An exposed β-strand surrounded by arginines sets a binder a mixed chemical problem: backbone groups need hydrogen-bond partners, small nonpolar side chains need cover, and long, flexible positive charges need accommodating. The site here belongs to an OB-fold nucleic acid binding domain protein from Haloferax. All structures and binding effects below are computed, and none is measured at the bench.

The target sequence, possibly one domain of the protein: MCGSRFDADHRGAAASAFPAVGRRLVNRLRARARRRLVGATPERRVHDLDGVARATVVGTVAGVAGDGPAVEVWRGEASAGDGRRGDGSRPVVGRATRPFVLRDATGEVRVRVPPGGHVAFGGEEVTGVVARGDEVSVTGRVVRGRDRERRRLLTGPRFVVRAGDT

The starting 67-residue minibinder: MEDLKKVINADGIKLYLYKNGFEYEYPDGTTRQFEFEGNFYDILEELKGKSKEKIFEFIMEFFKKFR

In the starting model, the binder's fourth strand pairs with the target through backbone hydrogen bonds: Thr31 to target Thr97, Gln33 to target Arg95, and Glu35 to target Val93. Binder Glu23, Glu25 and Asp42 form salt bridges with target Arg95, Arg112 and Arg90, respectively. This design is the initial running best, and each candidate is built on the running best of the moment.

The first candidate changes binder glycine 38 to aspartate, and predicted affinity shows no real departure from the running best. This loop glycine has no steady target contact, and the aspartate only grazes target Arg23. The charges are complementary, but no salt bridge forms between them.

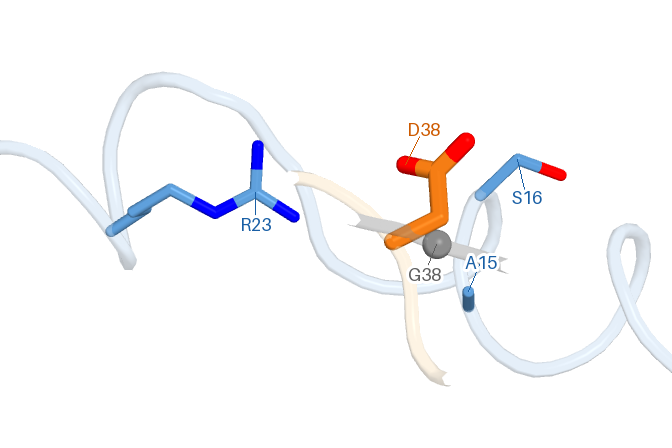
Glycine 38 to aspartate near target Ala15, Ser16 and Arg23, with the old residue gray, the new one orange and the target's residues blue. Throughout, dashed lines are the polar contacts of just the one model drawn; the text goes by what most predictions agree on, which may be fewer bonds.

What phenylalanine 36 to methionine plus phenylalanine 40 to tryptophan does to predicted binding is leave it about as is. Binder Phe36, on the pairing strand, rests against target Arg90 and Val92, whereas methionine only brushes target Pro91. In the following loop, tryptophan turns a glancing contact with target Arg90 into real packing, so a loss and a gain may cancel.

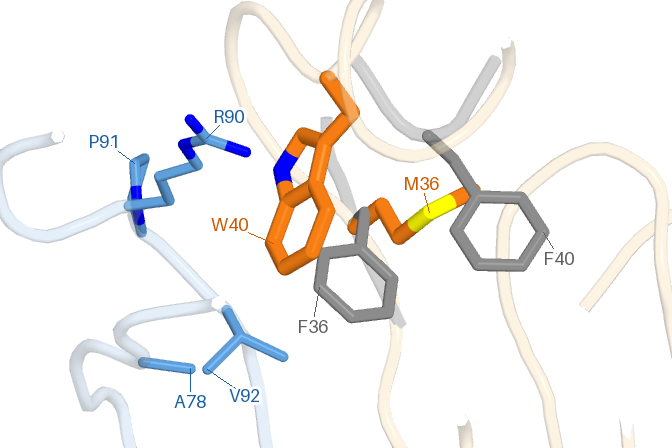
Phenylalanine 36 to methionine and phenylalanine 40 to tryptophan, with target Ala78, Arg90, Pro91 and Val92.

As far as binding the target goes, lysine 5 to valine with phenylalanine 34 to isoleucine is predicted to be beneficial. Position 5, in the binder's first strand, makes no steady contact either way. Phe34 covers target Val92 and Gly94, while isoleucine keeps only Val92. The pose shifts, binder Glu37 gains a salt bridge to target Arg75, and binder Phe62 and Phe66 meet target Ser79 and Trp74, respectively. Both new residues are β-branched and may steady their strands, though neither can be credited alone. This becomes the running best.

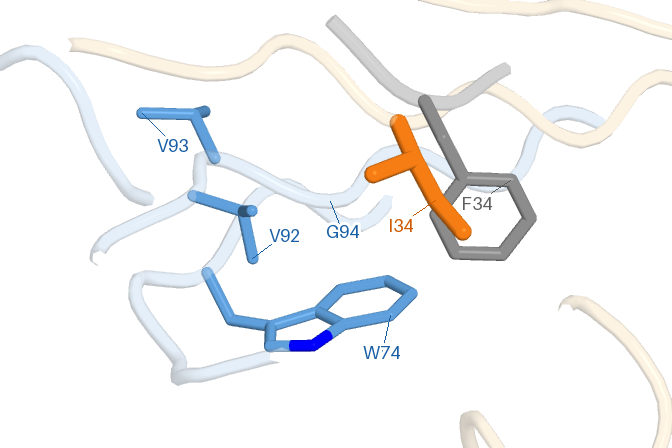
Phenylalanine 34 to isoleucine, with target Trp74, Val92, Val93 and Gly94.

Glutamate 35 to histidine with aspartate 42 to serine is unfavorable in the prediction. Histidine retains the backbone bond to target Val93, but serine, in the binder's first helix, gives up the salt bridge to target Arg90, and neighboring Ile43 loses that arginine too. Removing two acids opposite a basic surface is a plausible cause.

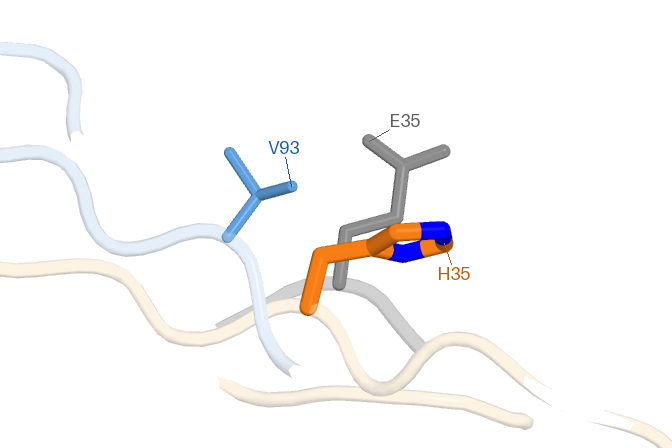
Glutamate 35 to histidine beside target Val93.

For the threonine 30 to serine variant, computed binding strength holds about steady. Either side chain, on the binder's fourth strand, only skims target Thr97, Arg98 and Pro99, so the methyl group seems to contribute little.

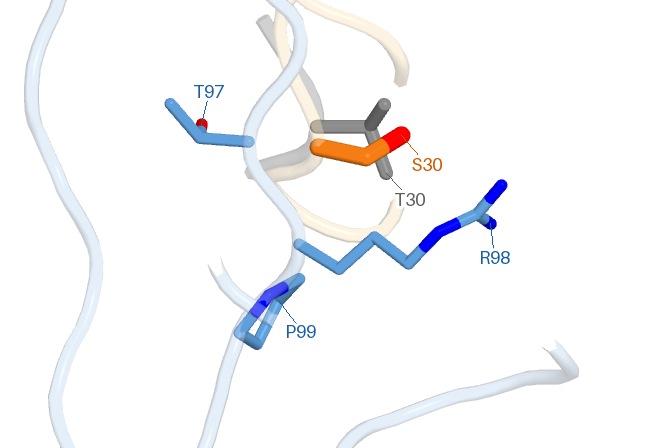
Threonine 30 to serine, with target Thr97, Arg98 and Pro99.

With glycine 29 to proline and glutamate 45 to glycine, predicted affinity declines steeply from the running best. Proline presses against target Ala65 and Pro99, where glycine made only light contacts around Pro99. Despite some new hydrogen bonds, binder Thr31 loses one to target Thr97, and binder Arg32 leaves target Ala96. Position 45 has no steady contact before or after. Proline may distort the start of the pairing strand, and glycine may loosen the first helix.

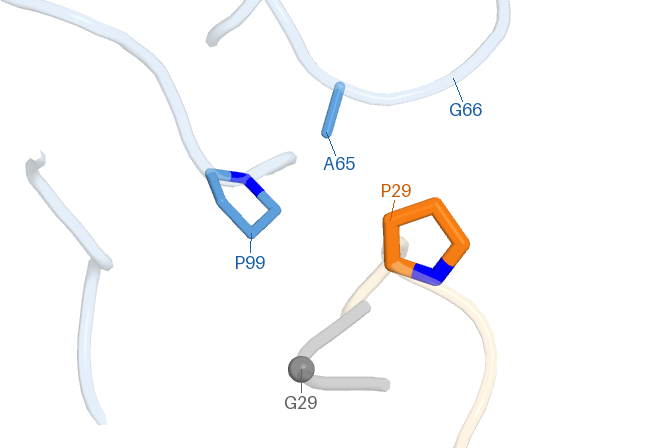
Glycine 29 to proline near target Ala65, Gly66 and Pro99, with the old binder overlaid on the new pose.

Lysine 50 to glutamate leaves modelled binding much as it is. Neither residue in this binder loop engages the target steadily, which suggests that extra negative charge does little without a partner.

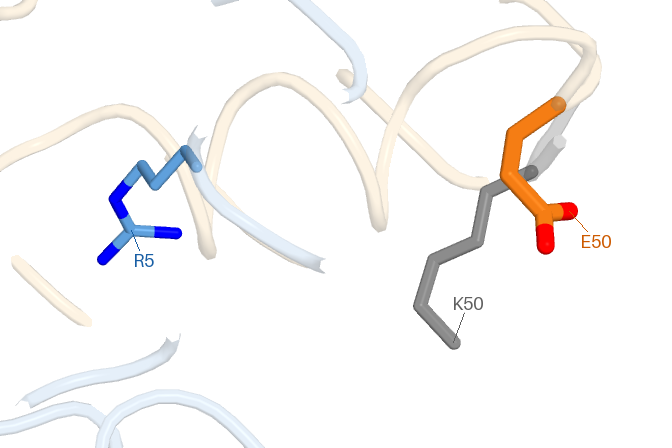
Lysine 50 to glutamate, with target Arg5.

For binding the target, threonine 31 to serine with isoleucine 55 to aspartate is predicted to be strongly detrimental. Serine preserves the hydrogen bonds to target Thr97, and position 55, in the binder's second helix, has no steady contact in either form. Yet the pose moves, and the salt bridges to target Arg75 and Arg90 disappear. A charge replacing a hydrophobic helix residue could disturb the binder's core, although the pair leaves that unproven.

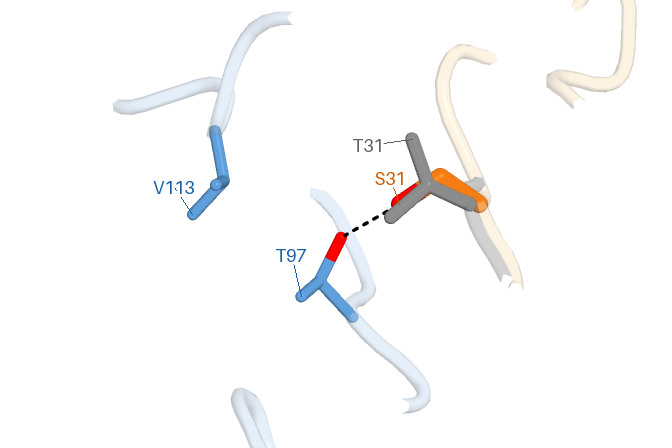
Threonine 31 to serine, with target Thr97 and Val113.

Leucine 47 to proline comes out unfavorable for predicted binding. Neither residue has a steady target contact, but binder Asp42 loses target Arg90 and binder Phe62 loses target Ser79. Proline lacks the backbone NH that a helix uses, so it probably disrupts the first helix, which carries Asp42.

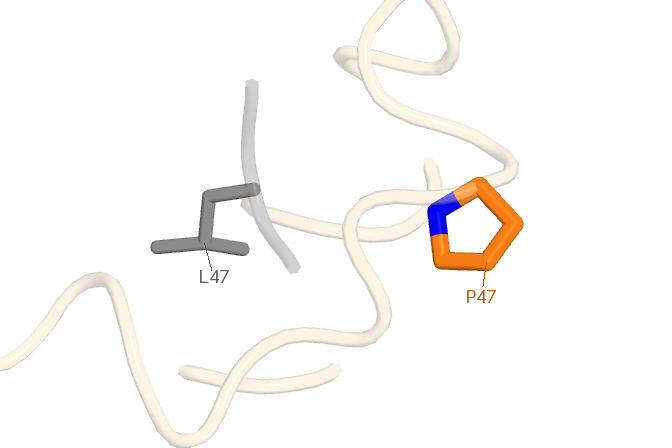
Leucine 47 to proline, with the old binder overlaid on the new pose and no target residue near enough to draw.

In the phenylalanine 62 to methionine variant, the expected strength of binding persists. From the binder's second helix, the ring lies against target Ala78, Ser79 and Ala80, while methionine reaches only Ala80. The broader aromatic contact appears dispensable.

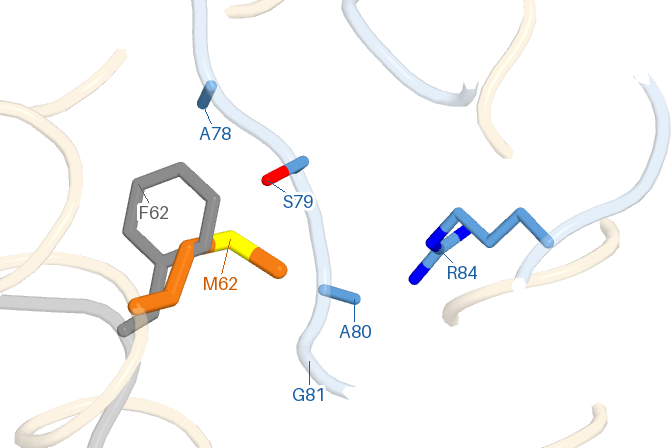
Phenylalanine 62 to methionine, with target Ala78, Ser79, Ala80, Gly81 and Arg84.

For phenylalanine 62 to glutamine, predicted affinity is an improvement over the running best. Glutamine gives up the ring's contacts and just grazes target Gly81. Binder Phe63 and Phe66 now settle on target Ala78, although Phe66 leaves target Trp74 and Val92. Since methionine brings no such gain, polarity may matter more than removing the ring, perhaps by letting the binder's tail rearrange. The edit is carried forward.

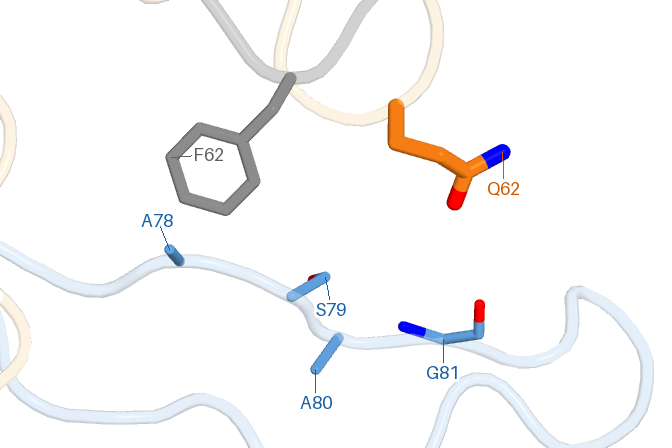
Phenylalanine 62 to glutamine, with target Ala78, Ser79, Ala80 and Gly81.

What glycine 38 to aspartate does on this new background is weaken predicted binding. Glycine lightly touches target Pro91, whereas aspartate forms a salt bridge with target Arg90. The pose shifts, binder Asp42 loses that same arginine, and both tail phenylalanines leave target Ala78. The new bridge seems to replace an existing one, a trade not seen when this edit was neutral.

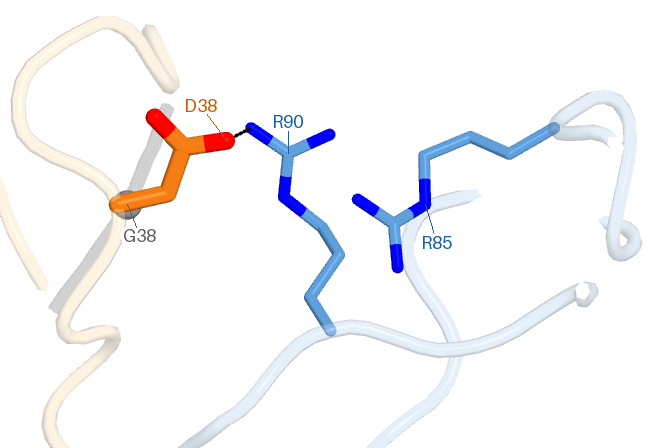
Glycine 38 to aspartate, with target Arg85 and Arg90.

As far as modelled binding goes, glutamine 33 to leucine is detrimental. Both residues bond to the backbone of target Arg95 and lie against that residue, so the contacts do not explain the decline. A polar amide may simply be a better neighbor for the charged guanidinium.

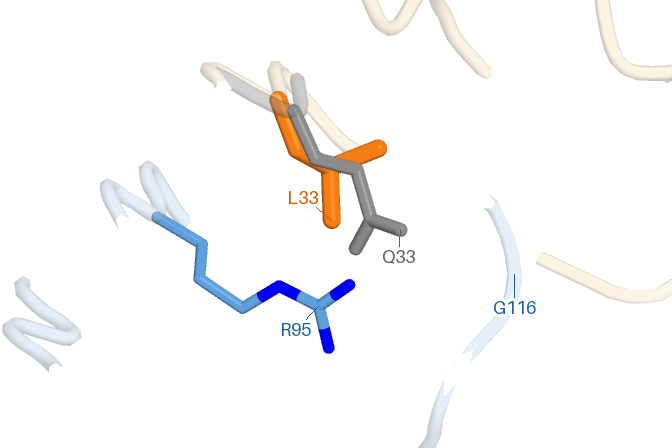
Glutamine 33 to leucine, with target Arg95 and Gly116.

Pairing glutamine 33 to leucine with phenylalanine 66 to leucine is predicted to be unfavorable. Position 33 keeps its contacts. In the binder's tail, Leu66 meets target Trp74 instead of Ala78, which binder Phe63 also leaves. The edit at 33 is costly alone, so the share of Leu66 is unclear.

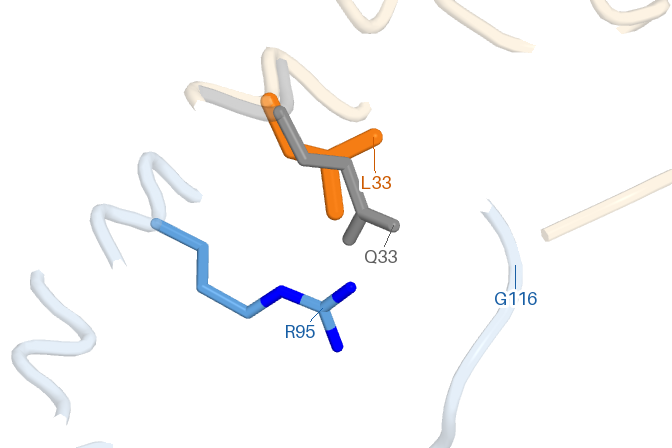
Glutamine 33 to leucine in the double variant, with target Arg95 and Gly116.

For the variant with leucine 15 to valine and threonine 30 to serine, computed binding strength shrinks sharply. Position 15, in the binder's second strand, has no steady target contact, and position 30 still skims target Thr97 through Pro99. Binder Gln62 gains a hydrogen bond to target Ser79, but Phe63 and Phe66 lose target Ala78. Ser30 was tolerated on an earlier background, so suspicion falls on valine, which may underfill the binder's core.

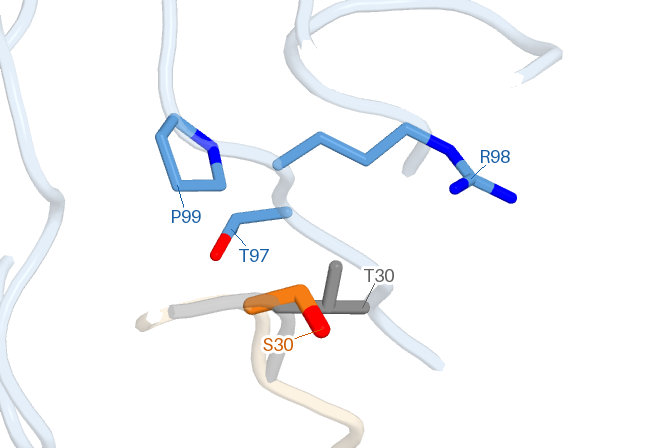
Threonine 30 to serine in the double variant, with target Thr97, Arg98 and Pro99.

Glutamate 46 to lysine brings no real departure in predicted affinity. The glutamate, in the binder's first helix, has no steady contact, and lysine only brushes target Gly81 and Asp82, with no salt bridge.

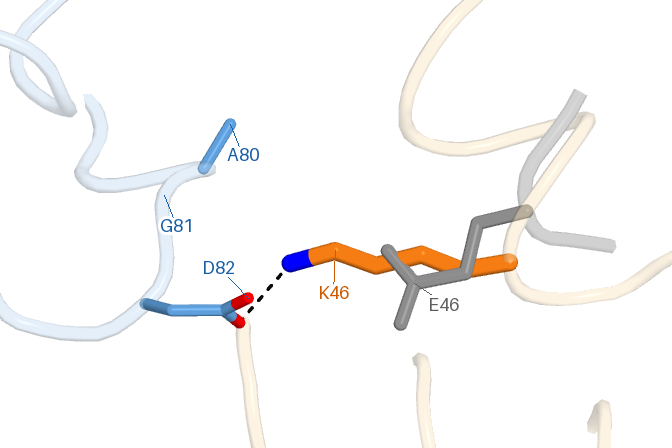
Glutamate 46 to lysine, with target Ala80, Gly81 and Asp82.

Glutamate 2 to serine together with glutamine 33 to leucine weakens predicted binding greatly. Serine drops a faint contact between the binder's N-terminus and target Arg30, while leucine retains the contacts with target Arg95. The pose shifts, binder Glu37 leaves target Val93, and binder Phe63 leaves target Ala78. The decline exceeds that of Leu33 alone, suggesting that the acid matters, at least in this combination.

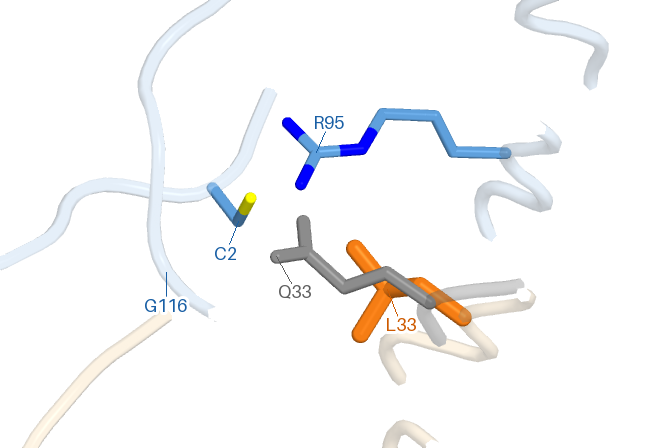
Glutamine 33 to leucine, with target Cys2, Arg95 and Gly116.

As for glycine 38 to aspartate with glutamate 61 to lysine, the predicted effect on binding is about neutral. Position 38 swaps a light touch on target Pro91 for one on target Arg23, and position 61, in the binder's second helix, has no steady contact. Binder Asp42 keeps target Arg90, consistent with Asp38 being tolerated when it does not compete for that arginine.

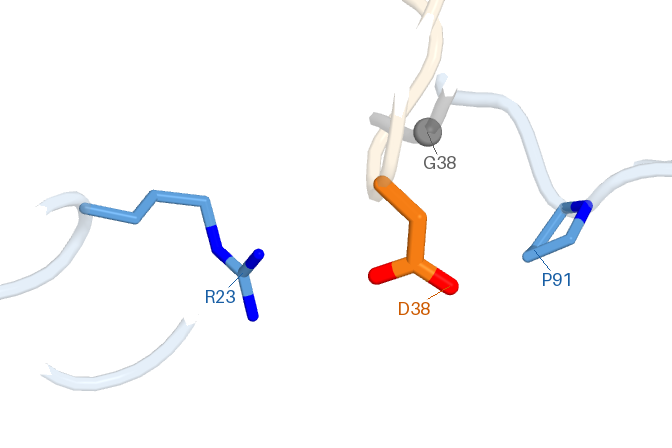
Glycine 38 to aspartate, with target Arg23 and Pro91.

The overall best carries lysine 5 to valine, phenylalanine 34 to isoleucine and phenylalanine 62 to glutamine. It is predicted to bind far better than the start, with a confidently modelled interface.

Its sequence: MEDLVKVINADGIKLYLYKNGFEYEYPDGTTRQIEFEGNFYDILEELKGKSKEKIFEFIMEQFKKFR

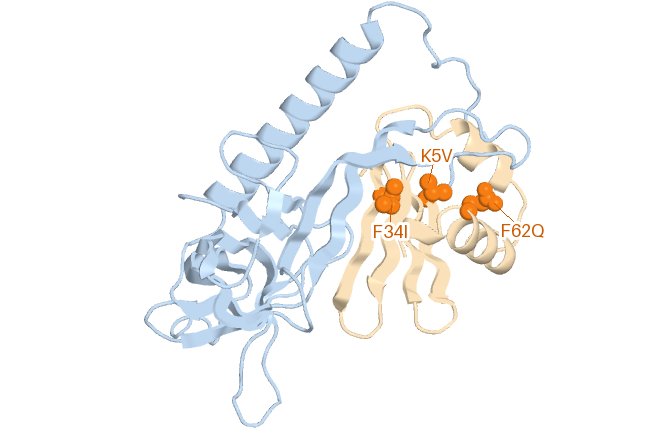
The final complex, with the target pale blue, the binder pale orange and side chains that differ from the start as orange spheres.

The predictions favor a binder strand whose positions 31, 33 and 35 pair with target Thr97, Arg95 and Val93, with glutamine preferred to leucine at 33. Binder acids meet the surrounding target arginines: Glu23 with Arg95, Glu25 with Arg112, Glu37 with Arg75, and Asp42 with Arg90. Nonpolar cover comes from binder Ile34 and Phe36 on target Val92, Tyr16 on target Pro115, and Phe63 and Phe66 on target Ala78, while position 62 does best as polar glutamine.

They disfavor proline in the first helix and a second acid competing for target Arg90. More tentatively, since these come from paired edits, they argue against proline at binder position 29, removing the acids at 2 or 42, and shrinking or charging the hydrophobic residues at 15 and 55, which may support the fold behind the interface.